Biochemist: Which surface of the target does this nanobody cover? The target is a RibD C-terminal domain protein from Bacteroidales, and both chains are numbered sequentially, without an antibody numbering scheme.

Target: MATVQILAFITLDGYLAHRTTFPDLWGHPEKYGITRIREDALSRLDPEVSFISLTEWKRGHSGVYLAEATPETLPFTDSLLRFRMADELVLYILPCFQGEGSRLFEGSPDPSTWKLAGTRCFRGDVCRLHYRRVPGG

Starting nanobody: QVQLQESGGGLVQAGGSLRLSCKASGIIFSKYLMTWYRQAPGKERELVALINSRGKSATVDSVKGRFTISRDNVQNTVYLEMNNLKPEDTAVYYCNARVDLGRRQYWGQGTQVTVSS

Co-folded model of the target and the binder:
């Protein structure tokens, strides 16, 4: 079964990071492993995709479909979490407080258990956390 | 005008091979996710294989090891190499193009593949 992966960039105080924050990360995604995450995906998920279609596309093969969480895509990524369609979370933690903005988890997702599958530190005190959903949780 | 034209279908004996082609025009082909679907009589259209703009591909488990998808961005063509064909592979095969899953998609007219026992 294919994997739905959410990629998000979050400040220490839990907000989706503004593009003006940490310009080196946004200008050089290859230095932070972001380019590889995007290239490893079979396709990005457009927010207009139906969950019926996504269920069909997940069946019968392995691979990654990528949903990037931004303020503009937040209703879609919240829905992926709420309806248990997200299989993995890749969270980049930026070493700053932003004090305002949108939060990745504002939609109050159903309780679920996630397993830490990996961590990586990058230049500029940026840390990446990789979580996988625990089946049955 | 966006056009996807499939070719290479036909009648083949079980165990045989076919190569399907889909030539695209009216799009920037190198930016598109290309997909093969098939539809057997009385059944829903199903995904067979896909290949993204960077050449990363997947095939469904029922055809894994027998079917290979590839693309030629110079010729604006996607291919499906089908080996060790079985009667259950009999279907109309459709080419599909989209930028991302959930975006506008374009369909070819389909090409018939018939595998005799």
């Amino acid at each position: 079964m294919a994997t739905v992966q959410i990629l998000a960039f979050i400040t220490l105080d839990g907000y989706l990071a503004h593009r003006t924050t940490f310009p080196d990360l946004w200008g050089h995604p290859e230095k932070y492993g972001i380019t590889r995450i995007r290239e490893d995906a079979l396709s990005r998920l457009d927010p207009e995709v139906s969950f019926i279609s996504l269920t069909e596309w997940k069946r019968g093969h392995s691979g990654v479909y990528l949903a990037e969480a931004t303020p503009e895509t937040l209703p879609f990524t919240d829905s992926l979490l709420r309806f248990r369609m997200a299989d993995e979370l890749v969270l980049y933690i930026l070493p700053c407080f932003q004090g305002e903005g949108s939060r990745l988890f504002e939609g109050s997702p159903d309780p679920s258990t996630w397993k830490l599958a990996g961590t990586r530190c990058f230049r500029g005190d940026v840390c990446r956390l990789h979580y996988r959903r625990v089946p049955g949780g | 005008q966006v056009q996807l034209q499939e070719s290479g279908g036909g009648l083949v004996q079980a165990g045989g091979s076919l190569r399907l082609s889909c030539k695209a025009s009216g799009i920037i082909f190198s930016k598109y996710l290309m997909t093969w679907y098939r539809q057997a009589p009385g059944k829903e259209r199903e995904l067979v294989a896909l290949i993204n703009s960077r050449g990363k591909s997947a095939t469904v488990d029922s055809v894994k090891g027998r079917f290979t998808i590839s693309r030629d961005n110079v010729q604006n063509t996607v291919y499906l190499e089908m080996n060790n064909l079985k009667p259950e592979d009999t279907a109309v095969y459709y080419c599909n193009a989209r930028v991302d899953l959930g975006r506008r998609q374009y369909w070819g007219q389909g090409t018939q593949v018939t595998v005799s026992s």

Structural biologist: It covers the target's loop from Ala41 to Asp46, the helical Glu39 and Asp40 just before it, and a neighboring patch around Trp57, Gly60, His61 and Tyr65. Every structure and binding effect here is computed, not measured. Each step mutates the template, meaning the best design so far.

Biochemist: In the binder's CDR3, Leu101 packs against the target's Leu45, Val49, Trp57 and Tyr65 and makes backbone hydrogen bonds to the loop. Arg103 pairs with target Asp46. Does L101H/R103K strengthen the binder's hold?

Structural biologist: No, predicted binding is far weaker, with no reliable pose. Histidine may be too polar for that patch, or lysine may replace arginine poorly.

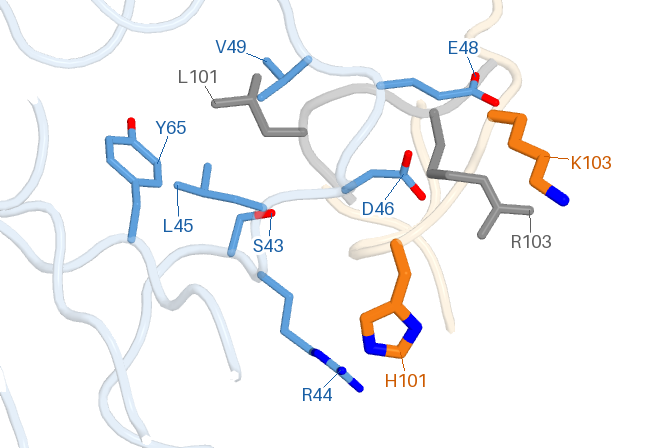
L101H/R103K laid onto the template's pose near target Leu45, Asp46 and Tyr65, with old side chains gray, new ones orange and target residues blue. These views use one predicted model apiece and draw its polar contacts as dashes; the text counts only contacts that most of the models share.

Biochemist: Binder Thr59 grazes target Gly60 and His61, and Asp100 rests against Arg44. True or false: T59I/D100E strengthens binding.

Structural biologist: True, predicted binding improves, and this becomes the template. Ile59 remains peripheral, while Glu100 forms a salt bridge with target Arg44. Its extra reach plausibly helps, although it also nears the like-charged Asp46 and neither mutation is tested alone. Binder Tyr37 loses a hydrogen bond to Trp57, and Leu101 leaves Val49.

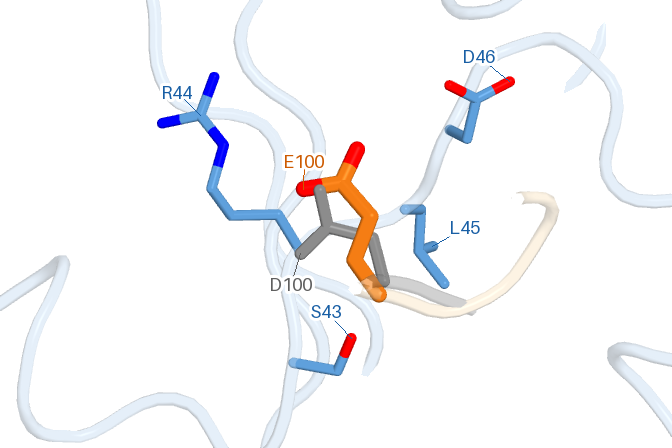
D100E beside target Arg44 and Asp46.

Biochemist: Binder Leu33 now just brushes target Leu42 and Ser43, while Ala58 packs against Leu42 and His61. Does L33I/A58G make a better binder?

Structural biologist: No, a much worse one in the prediction, with no trustworthy placement. Glycine removes a packing methyl group and loosens the backbone, which could unsettle CDR2.

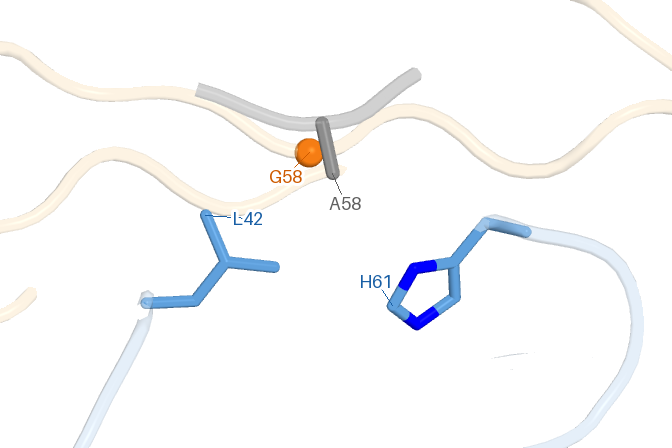
A58G beside target Leu42 and His61.

Biochemist: Binder Leu33 is still marginal, and Leu101 lies against target Ser43, Leu45, Trp57 and Tyr65. Does L33I/L101F tighten the hold?

Structural biologist: Yes, predicted binding is far stronger, and both mutations enter the template. Ile33 stays marginal. Phe101 packs along target Arg44, Leu45 and Asp46, giving up leucine's backbone hydrogen bonds. Binder Tyr37 regains its bond to Trp57 and touches Glu56, binder Arg45 pairs with Glu56, and Glu100 escapes the repulsion from Asp46. The Leu50–Trp57 and Arg103–Asp46 packing is lost. The ring probably helps reseat the binder, though Ile33 may contribute.

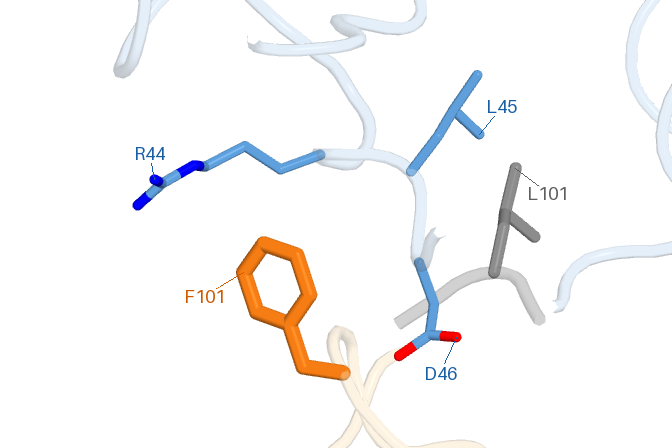
L101F by target Arg44, Leu45 and Asp46, with the old binder laid onto the new pose.

Biochemist: In CDR2, Asn52 hydrogen-bonds to the target backbone at Ala41 and Leu42, and Arg54 does so at Arg38, Glu39 and Ala41. True or false: N52M/R54W improves binding.

Structural biologist: False; computed binding falls sharply and the pose is uncertain. These largely hydrophobic replacements probably cannot rebuild that hydrogen-bond network.

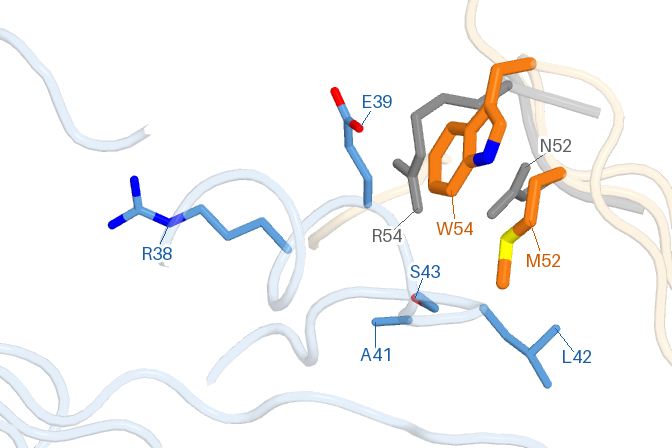
N52M/R54W laid onto the template's pose near target Arg38 through Ser43.

Biochemist: Binder Arg54 also packs against target Glu39, while Ser57 hardly reaches Leu42. Does R54S/S57T give a better binder?

Structural biologist: No, the prediction is much worse, with no dependable pose. Serine can donate a hydrogen bond, but is probably too short to reach arginine's partners.

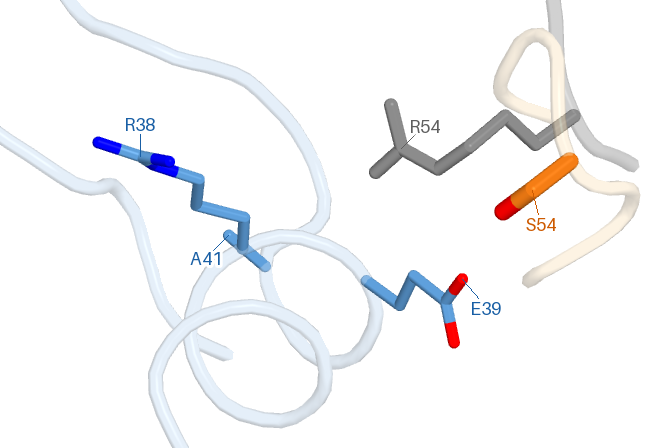
R54S near target Arg38, Glu39 and Ala41.

Biochemist: Binder Ile33 skims target Leu42 and Ser43, and Asn52 bonds to the backbone alongside. Does I33E/N52K strengthen the grip?

Structural biologist: No, it is predicted to weaken greatly, and the binder cannot be placed confidently. Lysine likely lacks the geometry of asparagine's compact amide, and two new charges near target Leu42 may be costly.

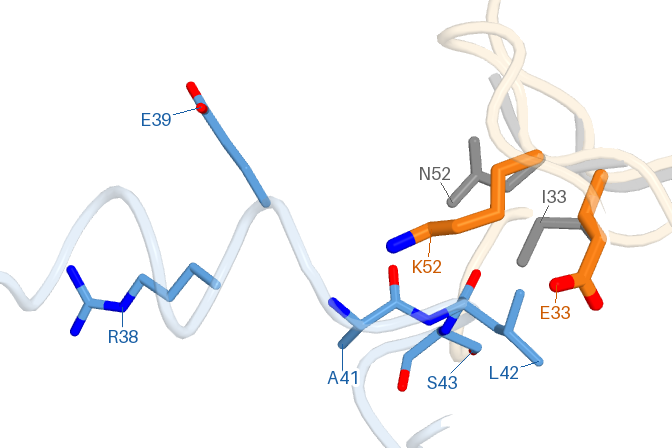
I33E/N52K laid onto the template's pose near target Ala41, Leu42 and Ser43.

Biochemist: Binder Ala58 sits against target Leu42 and His61. Glu100 now packs on Ser43 and Arg44 and hydrogen-bonds to the Arg44 backbone. True or false: A58L/E100R strengthens binding.

Structural biologist: False; modelled binding is far weaker, without a convincing pose. Leucine may crowd its site, and the charge reversal puts a positive group beside target Arg44.

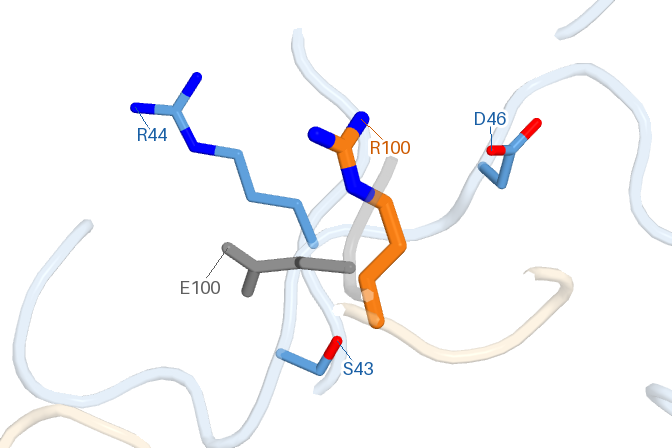
E100R near target Ser43, Arg44 and Asp46.

Biochemist: Binder Leu50 packs against target Leu42, and Ile59 only grazes Gly60 and His61. Is L50Y/I59V a better binder?

Structural biologist: No, it is expected to be much worse, and its placement is unresolved. I suspect tyrosine's bulk disrupts the leucine-to-leucine fit, though valine cannot be excluded.

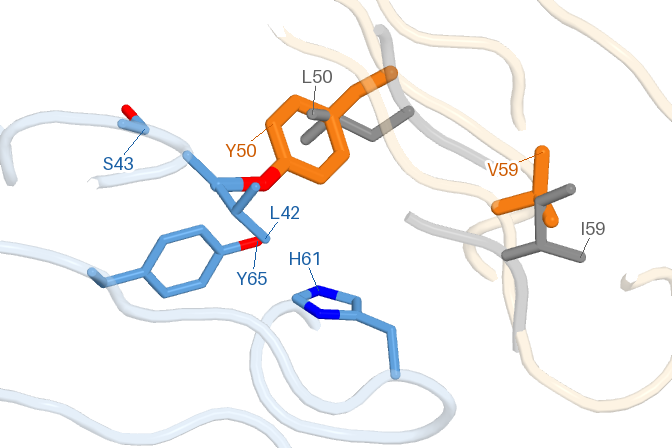
L50Y/I59V near target Leu42, Ser43, His61 and Tyr65.

Biochemist: Binder Ala58 touches target Leu42 and His61, and Phe101 covers Arg44 through Asp46. Does A58F/F101K strengthen the hold?

Structural biologist: No, predicted binding drops steeply, with no reliable pose. A ring may not fit at 58, and lysine lacks the flat hydrophobic face of Phe101.

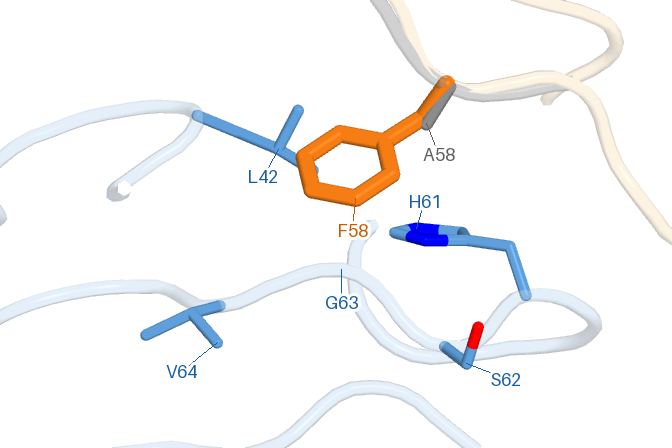
A58F laid onto the template's pose near target Leu42 and His61 through Val64.

Biochemist: Binder Arg98 hydrogen-bonds to target Ser43 and packs against Trp57, while Phe101 lies along the loop. True or false: R98L/F101Y improves binding.

Structural biologist: False; computed binding is much weaker. Leu98 keeps Trp57 but cannot bond to Ser43, and Tyr101 retains only Arg44. Binder Glu100 loses its Ser43 packing and Arg44 backbone bond, and Arg54 its bond to Glu39. The disturbance seems to spread across the interface.

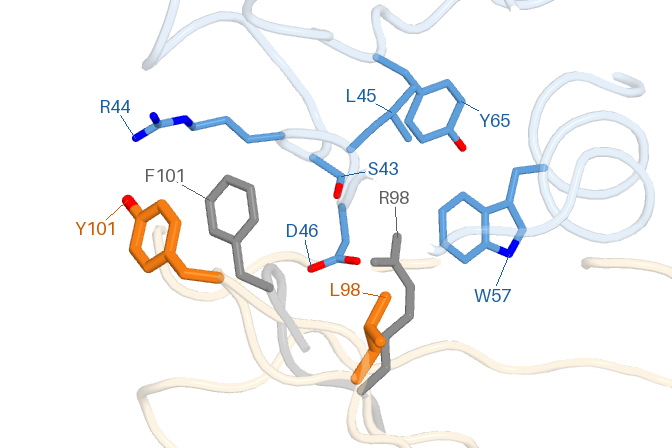
R98L/F101Y near target Ser43 through Asp46, Trp57 and Tyr65.

Biochemist: Binder Ala58 meets target Leu42 and His61, and Arg98 links Ser43 with Trp57. Does A58D/R98Y make a better binder?

Structural biologist: No, a far worse one by prediction, with the pose in doubt. Aspartate would press a charge against Leu42, and tyrosine may be too rigid to serve both of arginine's partners.

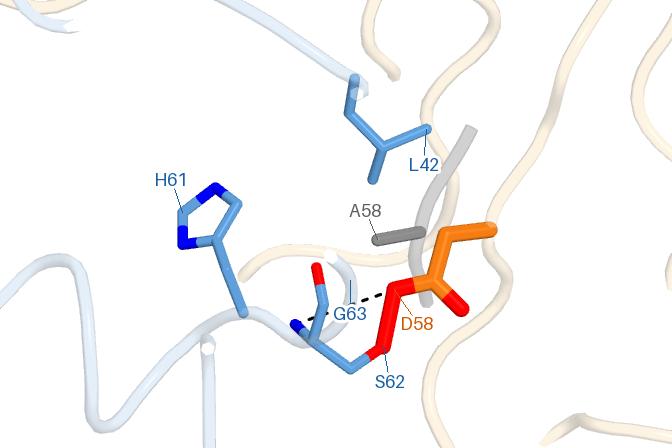
A58D near target Leu42 and His61 through Gly63.

Biochemist: Binder Arg54 holds the target backbone around Glu39, and Arg103 now forms a salt bridge with Glu48. Does R54H/R103S tighten binding?

Structural biologist: No, predicted binding is far weaker. His54 makes no lasting contact, and Ser103 scarcely reaches Glu48. Both replacements seem too short, and both surrender positive charge near acidic residues.

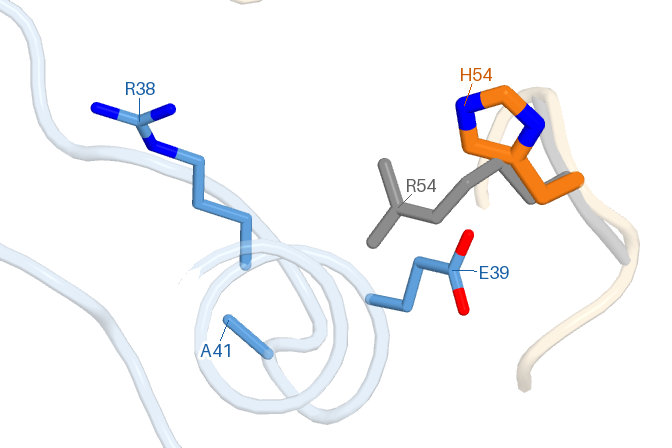
R54H near target Arg38, Glu39 and Ala41.

Biochemist: Binder Arg54 has those same backbone partners, and the backbone of Gly102 hydrogen-bonds to target Asp46. True or false: R54Y/G102K strengthens binding.

Structural biologist: False; modelled binding declines heavily, and no pose is convincing. One hydroxyl probably cannot replace arginine's several donors, and a side chain at 102 may distort CDR3.

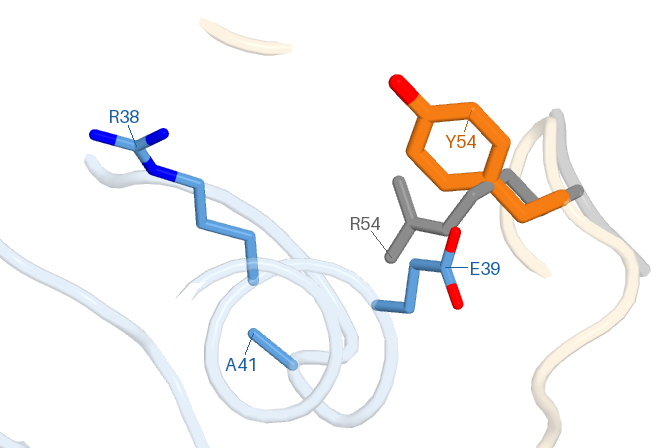
R54Y near target Arg38, Glu39 and Ala41.

Biochemist: Binder Ile59 brushes target Gly60 and His61, while Arg98 contacts Ser43 and Trp57. Does I59L/R98Y make a better binder?

Structural biologist: No, the prediction is much worse and the placement unreliable. Tyr98 has now fared badly with two different partners, which points toward it without isolating it.

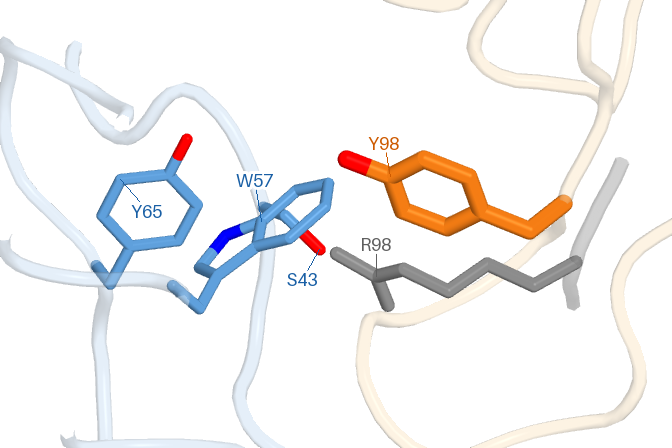
R98Y near target Ser43, Trp57 and Tyr65.

Biochemist: Binder Lys56 rests against target Asp40, and Phe101 against Arg44, Leu45 and Asp46. Does K56H/F101Y strengthen the hold?

Structural biologist: No, predicted binding is far weaker. His56 gains a hydrogen bond to the Glu39 backbone, but Tyr101 hardly touches even Arg44. Both tyrosine variants lose packing here, suggesting that the hydroxyl is poorly accommodated.

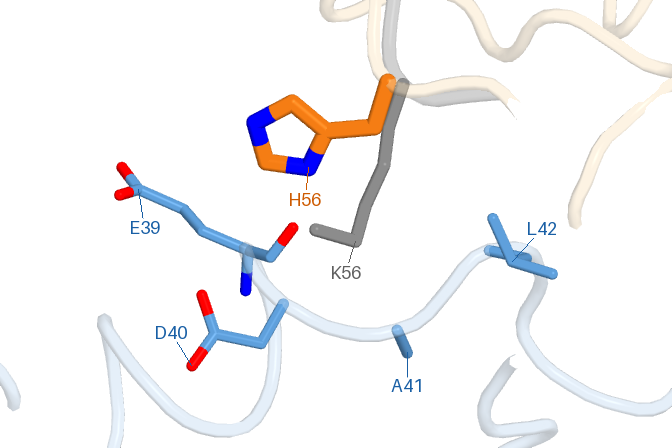
K56H near target Glu39 through Leu42.

Biochemist: From those same contacts of binder Lys56 and Phe101, true or false: K56R/F101L improves binding.

Structural biologist: False; computed binding is much weaker. Arg56 adds a salt bridge to target Asp40, a bond to the Glu39 backbone and packing on Leu42. Leu101 recovers most of its earlier contacts, and Arg103 pairs with Asp46 again. However, Glu100 returns near the like-charged Asp46, and the Tyr37–Glu56, Leu47–Trp57 and Arg98–Ser43 contacts disappear. Phenylalanine may favor a better overall seating despite fewer contacts of its own, though Arg56 could share responsibility.

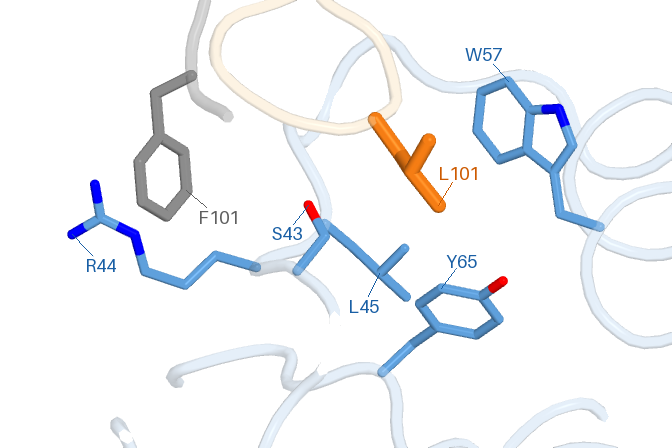
F101L near target Ser43, Leu45, Trp57 and Tyr65, with the old binder laid onto the new pose.

Biochemist: Binder Arg98 engages target Ser43 and Trp57, and Arg103 pairs with Glu48. Does R98L/R103P give a better binder?

Structural biologist: No, it is expected to be far worse, with no credible pose. Neither side chain can supply arginine's polar interactions, and proline may bend CDR3 unfavorably.

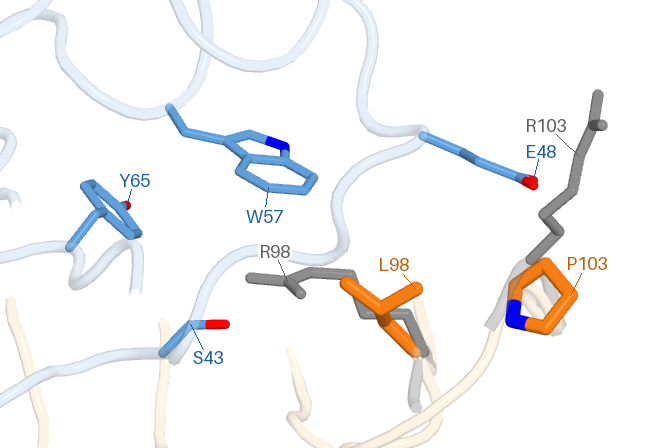
R98L/R103P laid onto the template's pose near target Ser43, Glu48, Trp57 and Tyr65.

Biochemist: Which design comes out best overall?

Structural biologist: The one carrying L33I/T59I/D100E/L101F. It is predicted to bind far better than the start, with a confidently modelled interface.

Final nanobody: QVQLQESGGGLVQAGGSLRLSCKASGIIFSKYIMTWYRQAPGKERELVALINSRGKSAIVDSVKGRFTISRDNVQNTVYLEMNNLKPEDTAVYYCNARVEFGRRQYWGQGTQVTVSS

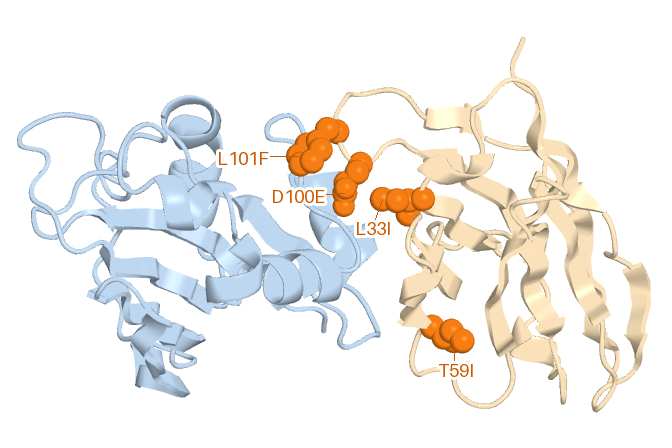
The final complex, with the target pale blue, the binder pale orange and side chains that differ from the start as orange spheres.

Biochemist: What does this target want from a binder?

Structural biologist: The predictions favor gripping its exposed loop backbone from both CDR2 and CDR3. In CDR2, that means a compact amide at Asn52 and a long hydrogen-bond donor at Arg54, with Leu50 and the small Ala58 against target Leu42. In CDR3, they favor Arg98 across Ser43 and Trp57, an acidic Glu100 by Arg44, the nonpolar ring of Phe101 along the loop, Gly102 by Asp46, and Arg103 facing Glu48. Framework Tyr37, Arg45 and Leu47 hold target Glu56 and Trp57.

Since mutations came in pairs, individual preferences remain inferences. Still, the predictions argue against replacing Asn52 or the CDR arginines at 54, 98 and 103, resizing Ala58, reversing the charge at 100, or putting polar groups at 101. They also warn against gaining local contacts at the expense of the overall fit.